# Side-chain swaps in a minibinder against an archaeal PIN-domain protein

Our target was a putative nucleic acid-binding protein from Archaea, containing a PIN domain.

Target sequence: MSTRSVYLDSSAILKRYLNENGSDLVKKAFRDAYRGEVKLAFSFWNIGEVIGIFDKKLRRGQLTEEEFNFLKRGFLAEVKRFTRLGVLEVVPVHSLLLADAWELIERYHIYQADALQIVSAKYVKADAFYTADKRLHEVALKEGLNSILVGVRE

Starting binder: SIEELAKKYEAFVARKAELVFDAIEALKDPEVRKAFQKELQEIKDGYKKEAEAARKAGDEEGLKAVHKKYEKKLSQLFVKVFDHPSAQ

Folding the sequences together gives this model.
């Protein structure tokens, strides 16, 4: 039996690290990955976006310097750990994948970063697509992904 | 206010302790898991006591220092868990 796979965009990833409201689905996905019951996937692009959100919150006084360091180091350490365990696929950002994203930009009038999430999820043939972004969720459904809207970003 | 700050810090510490807890629970060696669980609990208990003391004293700078100290302790434990041979 193949292991069920879950693709997460940056908004969903943030629910594990910054979640203040019920994102039990995202927490469960990460716990299941530690158990080898689920395979996680996200784009290499998402790593930078998550760090960027942590940095923005630090500069706006929403995180202390210590909280920022914990989140950044913890996130990167978990990416490393999950990759070593074989339960995380970090999708590279390569030219063919980006070219596939261009069609979605025209069709749905979305940013390239959002289109990249959809094509990356298709590339790994994810069984589920987790996002907290309502617009991206709707586009993902139209593109045939099993999109699940997780919590509301604050 | 010091009460609002204390509430915010407590929520963040609890969330980060949850992340560390998940990593510990994934360890396969039960004796290693138990030892890390004890260390995590000691950190949580120490934070609760020191943060409460600073809050009751109205000591905002003390509360910030307690938060900084325990975020460092949680970060160090997190790395220790990930680097442990039984995490392989």
């Amino acid at each position: 039996m193949s292991t069920r796979s879950v693709y997460l965009d940056s908004s969903a990833i943030l629910k594990r690290y910054l979640n203040e409201n019920g994102s039990d689905l995202v927490k469960k996905a990460f716990r299941d990955a530690y158990r080898g019951e689920v395979k996680l996937a996200f784009s290499f692009w998402n790593i930078g976006e998550v760090i960027g959100i942590f940095d923005k919150k630090l500069r706006r006084g929403q995180l202390t310097e210590e909280e920022f360091n914990f989140l950044k180091r913890g996130f990167l350490a978990e990416v490393k750990r999950f990759t070593r365990l074989g339960v995380l696929e970090v999708v590279p950002v390569h030219s063919l994948l980006l070219a596939d994203a261009w069609e979605l930009i025209e069709r749905y009038h979305i940013y390239q970063a959002d289109a990249l999430q959809i094509v990356s999820a298709k590339y790994v043939k994810a069984d589920a697509f987790y996002t907290a972004d309502k617009r991206l969720h709707e586009v993902a459904l139209k593109e045939g992904l099993n999109s699940i809207l997780v919590g509301v970003r604050e | 206010s010091i009460e609002e700050l204390a509430k915010k810090y407590e929520a963040f510490v609890a969330r980060k302790a949850e992340l560390v807890f998940d990593a510990i629970e994934a360890l396969k060696d039960p004796e290693v898991r138990k030892a890390f669980q004890k260390e995590l609990q000691e950190i949580k208990d120490g934070y609760k006591k020191e943060a409460e003391a600073a809050r009751k004293a109205g000591d905002e700078e003390g509360l910030k220092a307690v938060h900084k100290k325990y975020e460092k302790k949680l970060s160090q434990l997190f790395v220790k868990v990930f680097d442990h041979p039984s995490a392989q």

Every structure and outcome here was a computed prediction, not a laboratory measurement.

## 1. L19F

With L19F, the modelled complex seemed more loosely bound, so the start remained our working design. Leu19, on the binder's first helix, had rested against the target's Arg16 and Tyr17. With phenylalanine there was no reliable pose to inspect, so we could only suspect that the ring was too bulky.

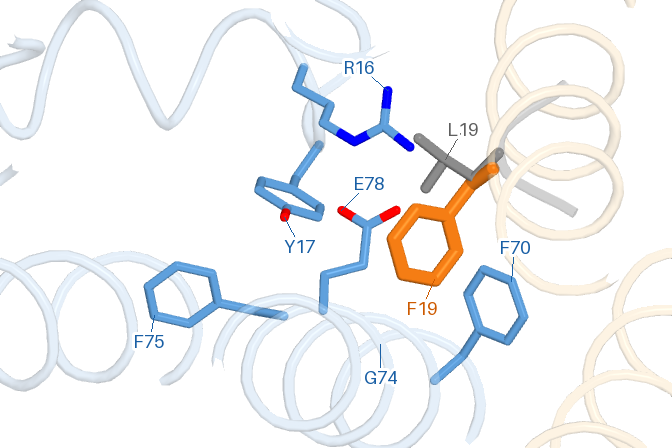
L19F near target Arg16, Tyr17 and Phe70, with the old side chain gray, the new one orange and target residues blue. Only one of the repeated predictions is pictured each time, with dashes for its possible hydrogen bonds; only those that persist from model to model count as bonds in the text.

## 2. E71I

After E71I, the binder was predicted to hold the target far more tightly, and we carried the swap forward. Glu71, on the binder's third helix, had lain against target Glu66 and near Glu67, an acid among acids. Isoleucine kept the Glu66 contact without the charge, so relief of repulsion was the likely explanation.

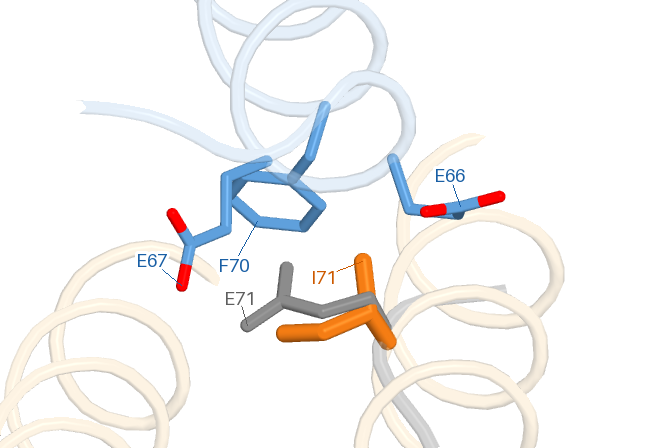
E71I beside target Glu66, Glu67 and Phe70.

## 3. D22E

D22E was predicted to preserve the working design's affinity, and was not kept. On the first helix, Asp22 had formed salt bridges with target Arg16 and Arg31. The longer glutamate lost Arg31 but still paired with Arg16 and touched target Tyr34, which apparently sufficed.

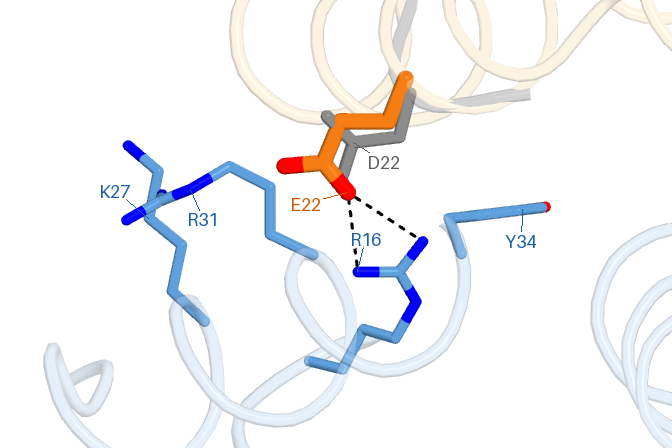
D22E with target Arg16, Arg31 and Tyr34.

## 4. S86N

As for S86N, predicted binding stayed put, and we kept serine. Neither polar side chain made a lasting contact with the target from this binder loop.

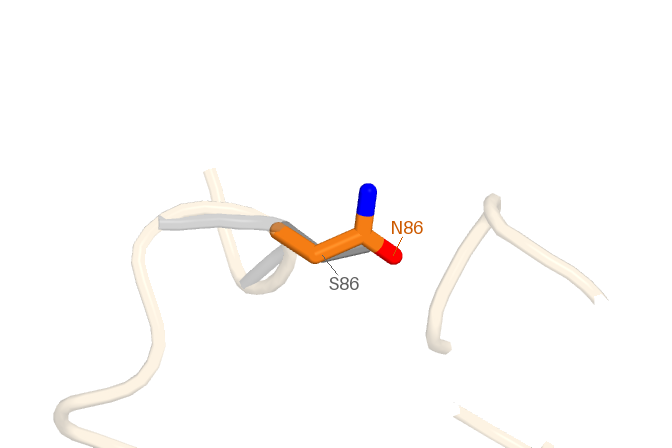
S86N, with no target residue near enough to draw.

## 5. V79D

With V79D, the computed complex seemed more tightly bound, giving us a new working design. Val79, on the third helix, had lacked a steady partner, whereas aspartate formed a salt bridge with target Arg73. That pairing plausibly drove the gain, though a backbone hydrogen bond also appeared between binder Ala23 and target Arg81.

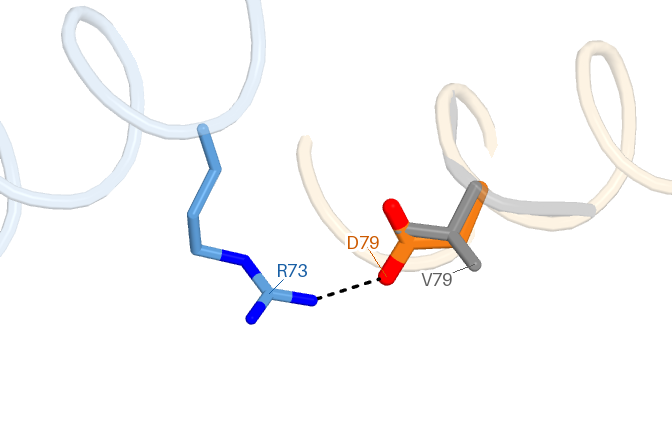
V79D beside target Arg73.

## 6. Q76S

After Q76S, the binder was expected to hold on about as tightly as before, so glutamine stayed. Although this position shared a helix with Asp79, neither residue tried here engaged the target consistently.

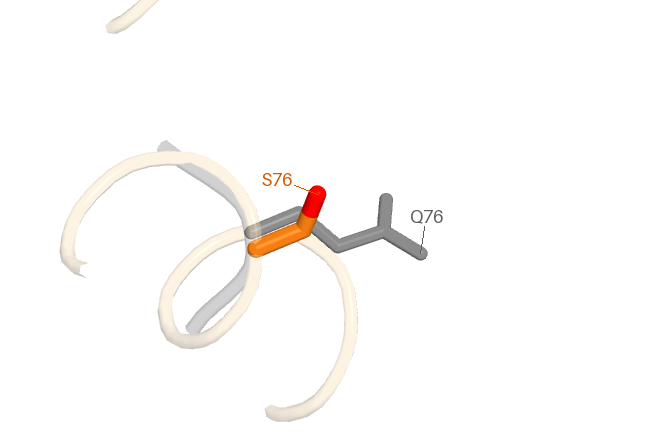
Q76S, with no target residue within drawing range.

## 7. A87F

A87F was predicted to leave affinity much the same, and was set aside. In a binder loop, Ala87 had only grazed target Arg81 and Leu85. The large ring found no stable partner, and small contact shifts elsewhere brought no net benefit.

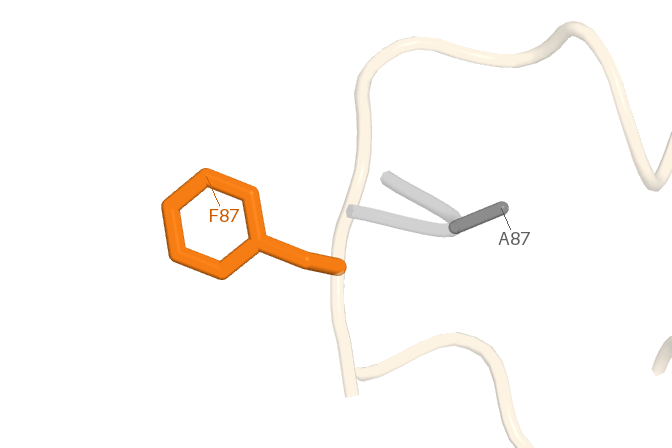
A87F, with the old binder overlaid on the new pose and no target residue close enough to show.

## 8. K16A

At the K16A step, predicted binding went up, and alanine joined the working design. On the first helix, Lys16 had hydrogen-bonded to target Asn19 and the Tyr17 backbone, while leaning on Phe70 and Leu71. Alanine kept only the Phe70 contact.

Why might less have given more? Binder Phe12 now reached target Phe70, and binder Arg15 settled against target Arg16, hydrogen-bonding to its backbone. Perhaps lysine had crowded its neighbours, or its charge had been costly to bury beside hydrophobic residues.

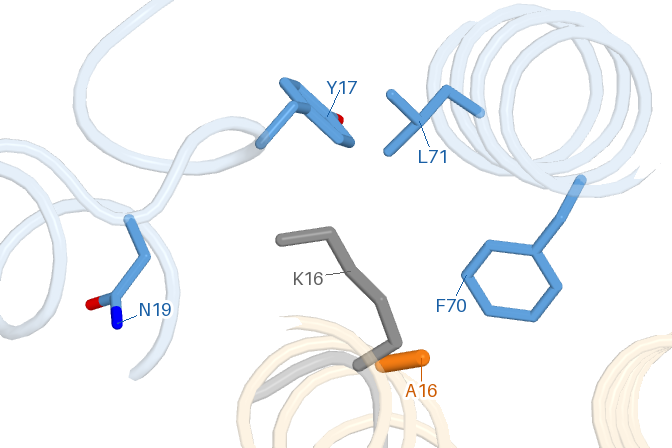
K16A among target Tyr17, Asn19, Phe70 and Leu71.

## 9. D79Y

With D79Y, the modelled complex seemed just as tightly bound, and we retained aspartate. Tyrosine gave up the salt bridge to target Arg73 and lay against that residue instead. Aromatic rings can interact favorably with arginine, so one attraction may have replaced another.

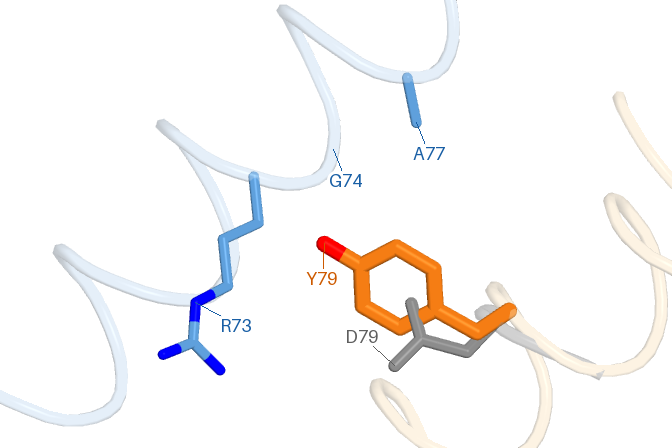
D79Y near target Arg73, Gly74 and Ala77.

## 10. L19V

After L19V, the predicted grip roughly matched the working design's, so leucine stayed. Valine maintained the contacts with target Arg16 and Tyr17. Taken with the first step, this suggested a site that tolerated a smaller aliphatic group more readily than an aromatic ring.

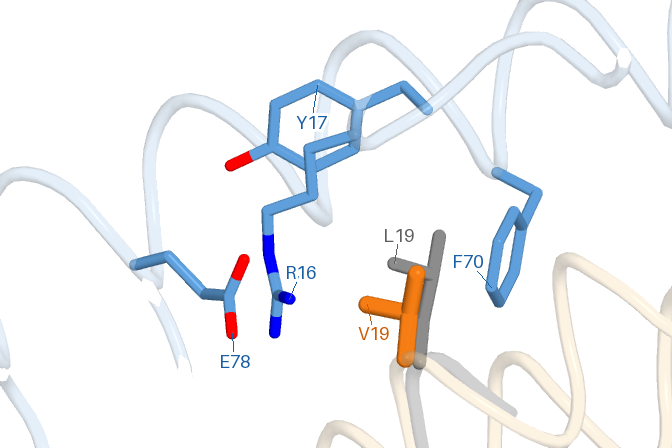
L19V with target Arg16, Tyr17 and Phe70.

## 11. R15Q

R15Q was expected to preserve affinity, and was not adopted. On the first helix, Arg15 had touched target Arg16, Asn19 and Lys27, placing its positive charge near two others. Glutamine kept only Asn19 and lost the hydrogen bond to the Arg16 backbone. Reduced repulsion may have offset those losses.

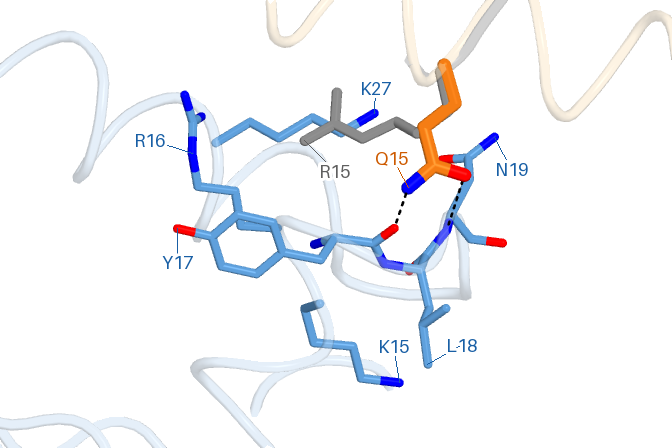
R15Q near target Arg16, Asn19 and Lys27.

## 12. V81W

For V81W, computed binding held steady, and valine remained. From the third helix, Val81 had just brushed target Arg81, while tryptophan pressed against both Arg81 and Tyr34. Nearby, binder Ala23 lost its backbone hydrogen bond to Arg81 and binder Phe82 gained one. The contacts did not explain why the added packing earned nothing.

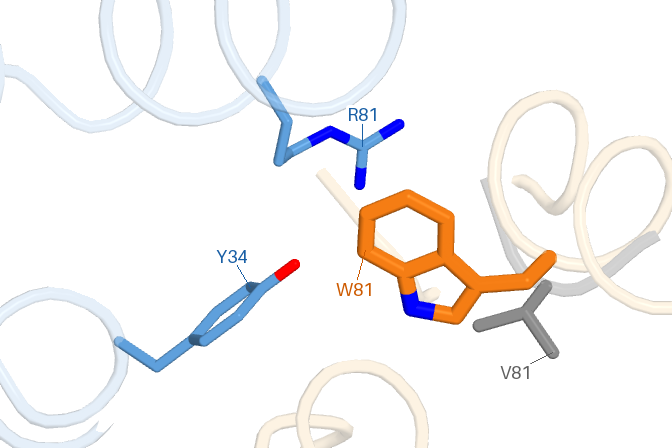
V81W beside target Tyr34 and Arg81.

## 13. D22E

With D22E, now tried on the updated working design, the predicted complex again seemed about as tightly bound, and aspartate stayed. Both acids paired with target Arg16 and touched Arg31 and Tyr34, so the extra length appeared to matter little.

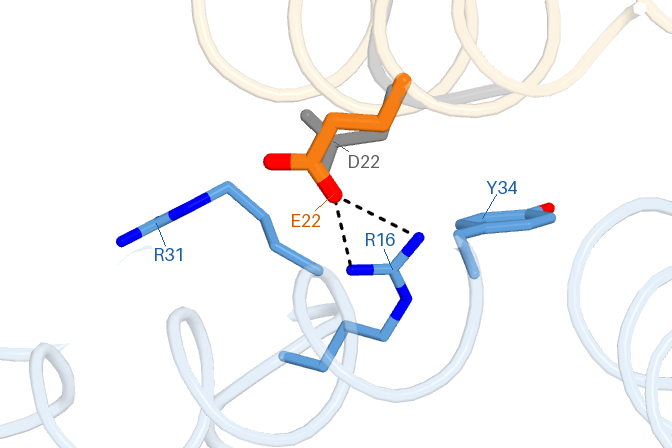
D22E among target Arg16, Arg31 and Tyr34.

## 14. L27Y

After L27Y, the modelled binder held on about as firmly as before, and we kept leucine. From this loop, either side chain merely skimmed target Arg81, probably too lightly to contribute much.

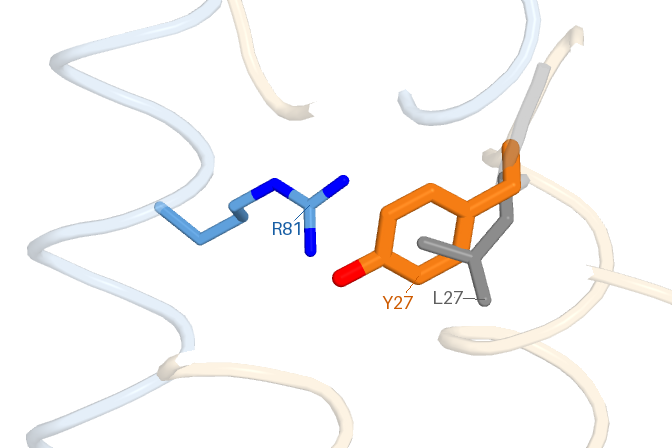
L27Y near target Arg81.

## 15. R15S

R15S was predicted to maintain affinity, and was not carried forward. Serine gave up arginine's packing and backbone hydrogen bond, making only glancing contact with target Tyr17, Asn19 and Lys27. As with glutamine, binder Glu18 gained packing against Lys27. Again, arginine's contacts and its charge penalty may have roughly cancelled.

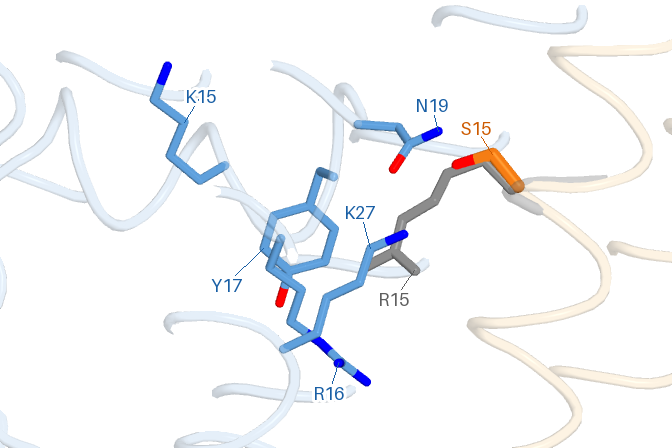
R15S with target Arg16, Tyr17, Asn19 and Lys27.

## 16. A87R

At the A87R step, expected binding stayed level, so alanine remained. The faint contact with target Arg81 disappeared, and arginine, like phenylalanine before it, found no lasting partner from this loop.

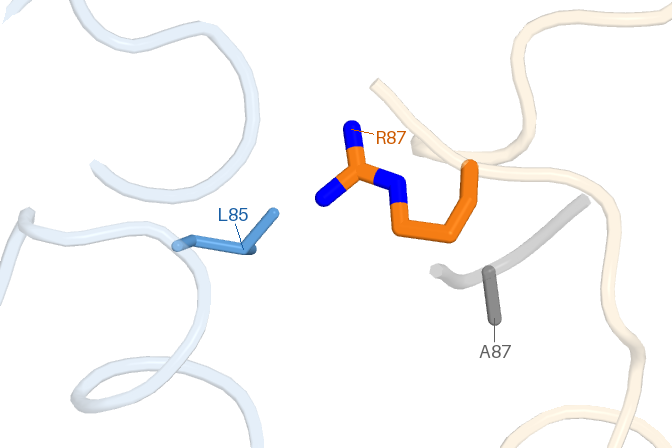
A87R near target Leu85, with the old binder overlaid on the new pose.

## 17. A26S

With A26S, the computed complex seemed no tighter or looser, and we kept alanine. Both small side chains sat against target Tyr34 from the first helix, and the added hydroxyl offered no evident advantage.

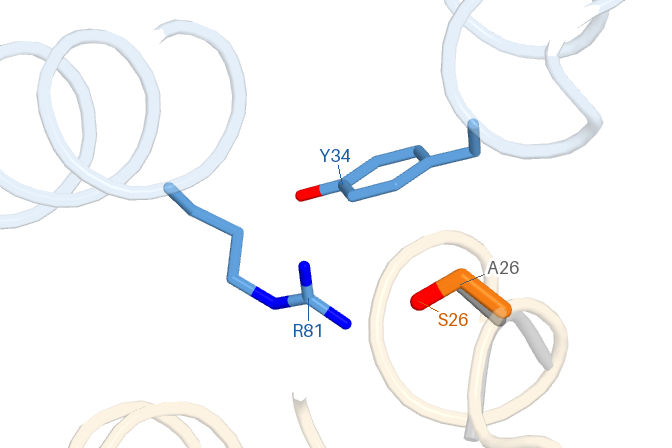
A26S beside target Tyr34 and Arg81.

## What the predictions favored

The best design carried E71I+V79D+K16A. It was predicted to bind far better than the start, with a confidently modelled interface.

Final binder: SIEELAKKYEAFVARAAELVFDAIEALKDPEVRKAFQKELQEIKDGYKKEAEAARKAGDEEGLKAVHKKYIKKLSQLFDKVFDHPSAQ

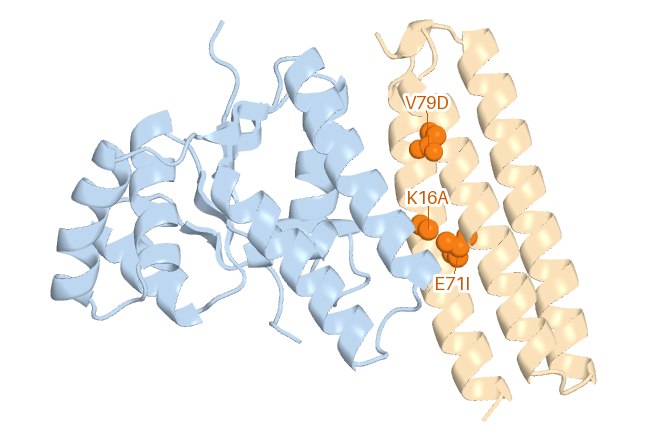
The final complex, with the target pale blue, the binder pale orange and side chains that differ from the start as orange spheres.

So what did this target want? The predictions favored uncharged isoleucine at binder position 71, beside target Glu66 and Glu67, and a small residue at 16, against target Phe70. They also favored a partner for target Arg73 at 79, where aspartate and tyrosine served about equally. Leucine or valine suited position 19, and either acid at 22 could pair with target Arg16.

Around those sites, binder Phe12, Val20, Leu74 and Phe78 formed a hydrophobic cluster on target Phe70, and binder Phe82 lay against target Ala77, Glu78 and Arg81. Binder Glu18 and Lys68 made salt bridges to target Lys27 and Glu66, respectively. None of these was swapped, so their importance was inferred from structure alone.

The swaps at binder positions 15, 26, 27, 76, 81, 86 and 87 made little predicted difference. The choices to avoid, according to the predictions, were glutamate at 71, lysine at 16 and phenylalanine at 19, along with a residue at 79 that left target Arg73 unengaged.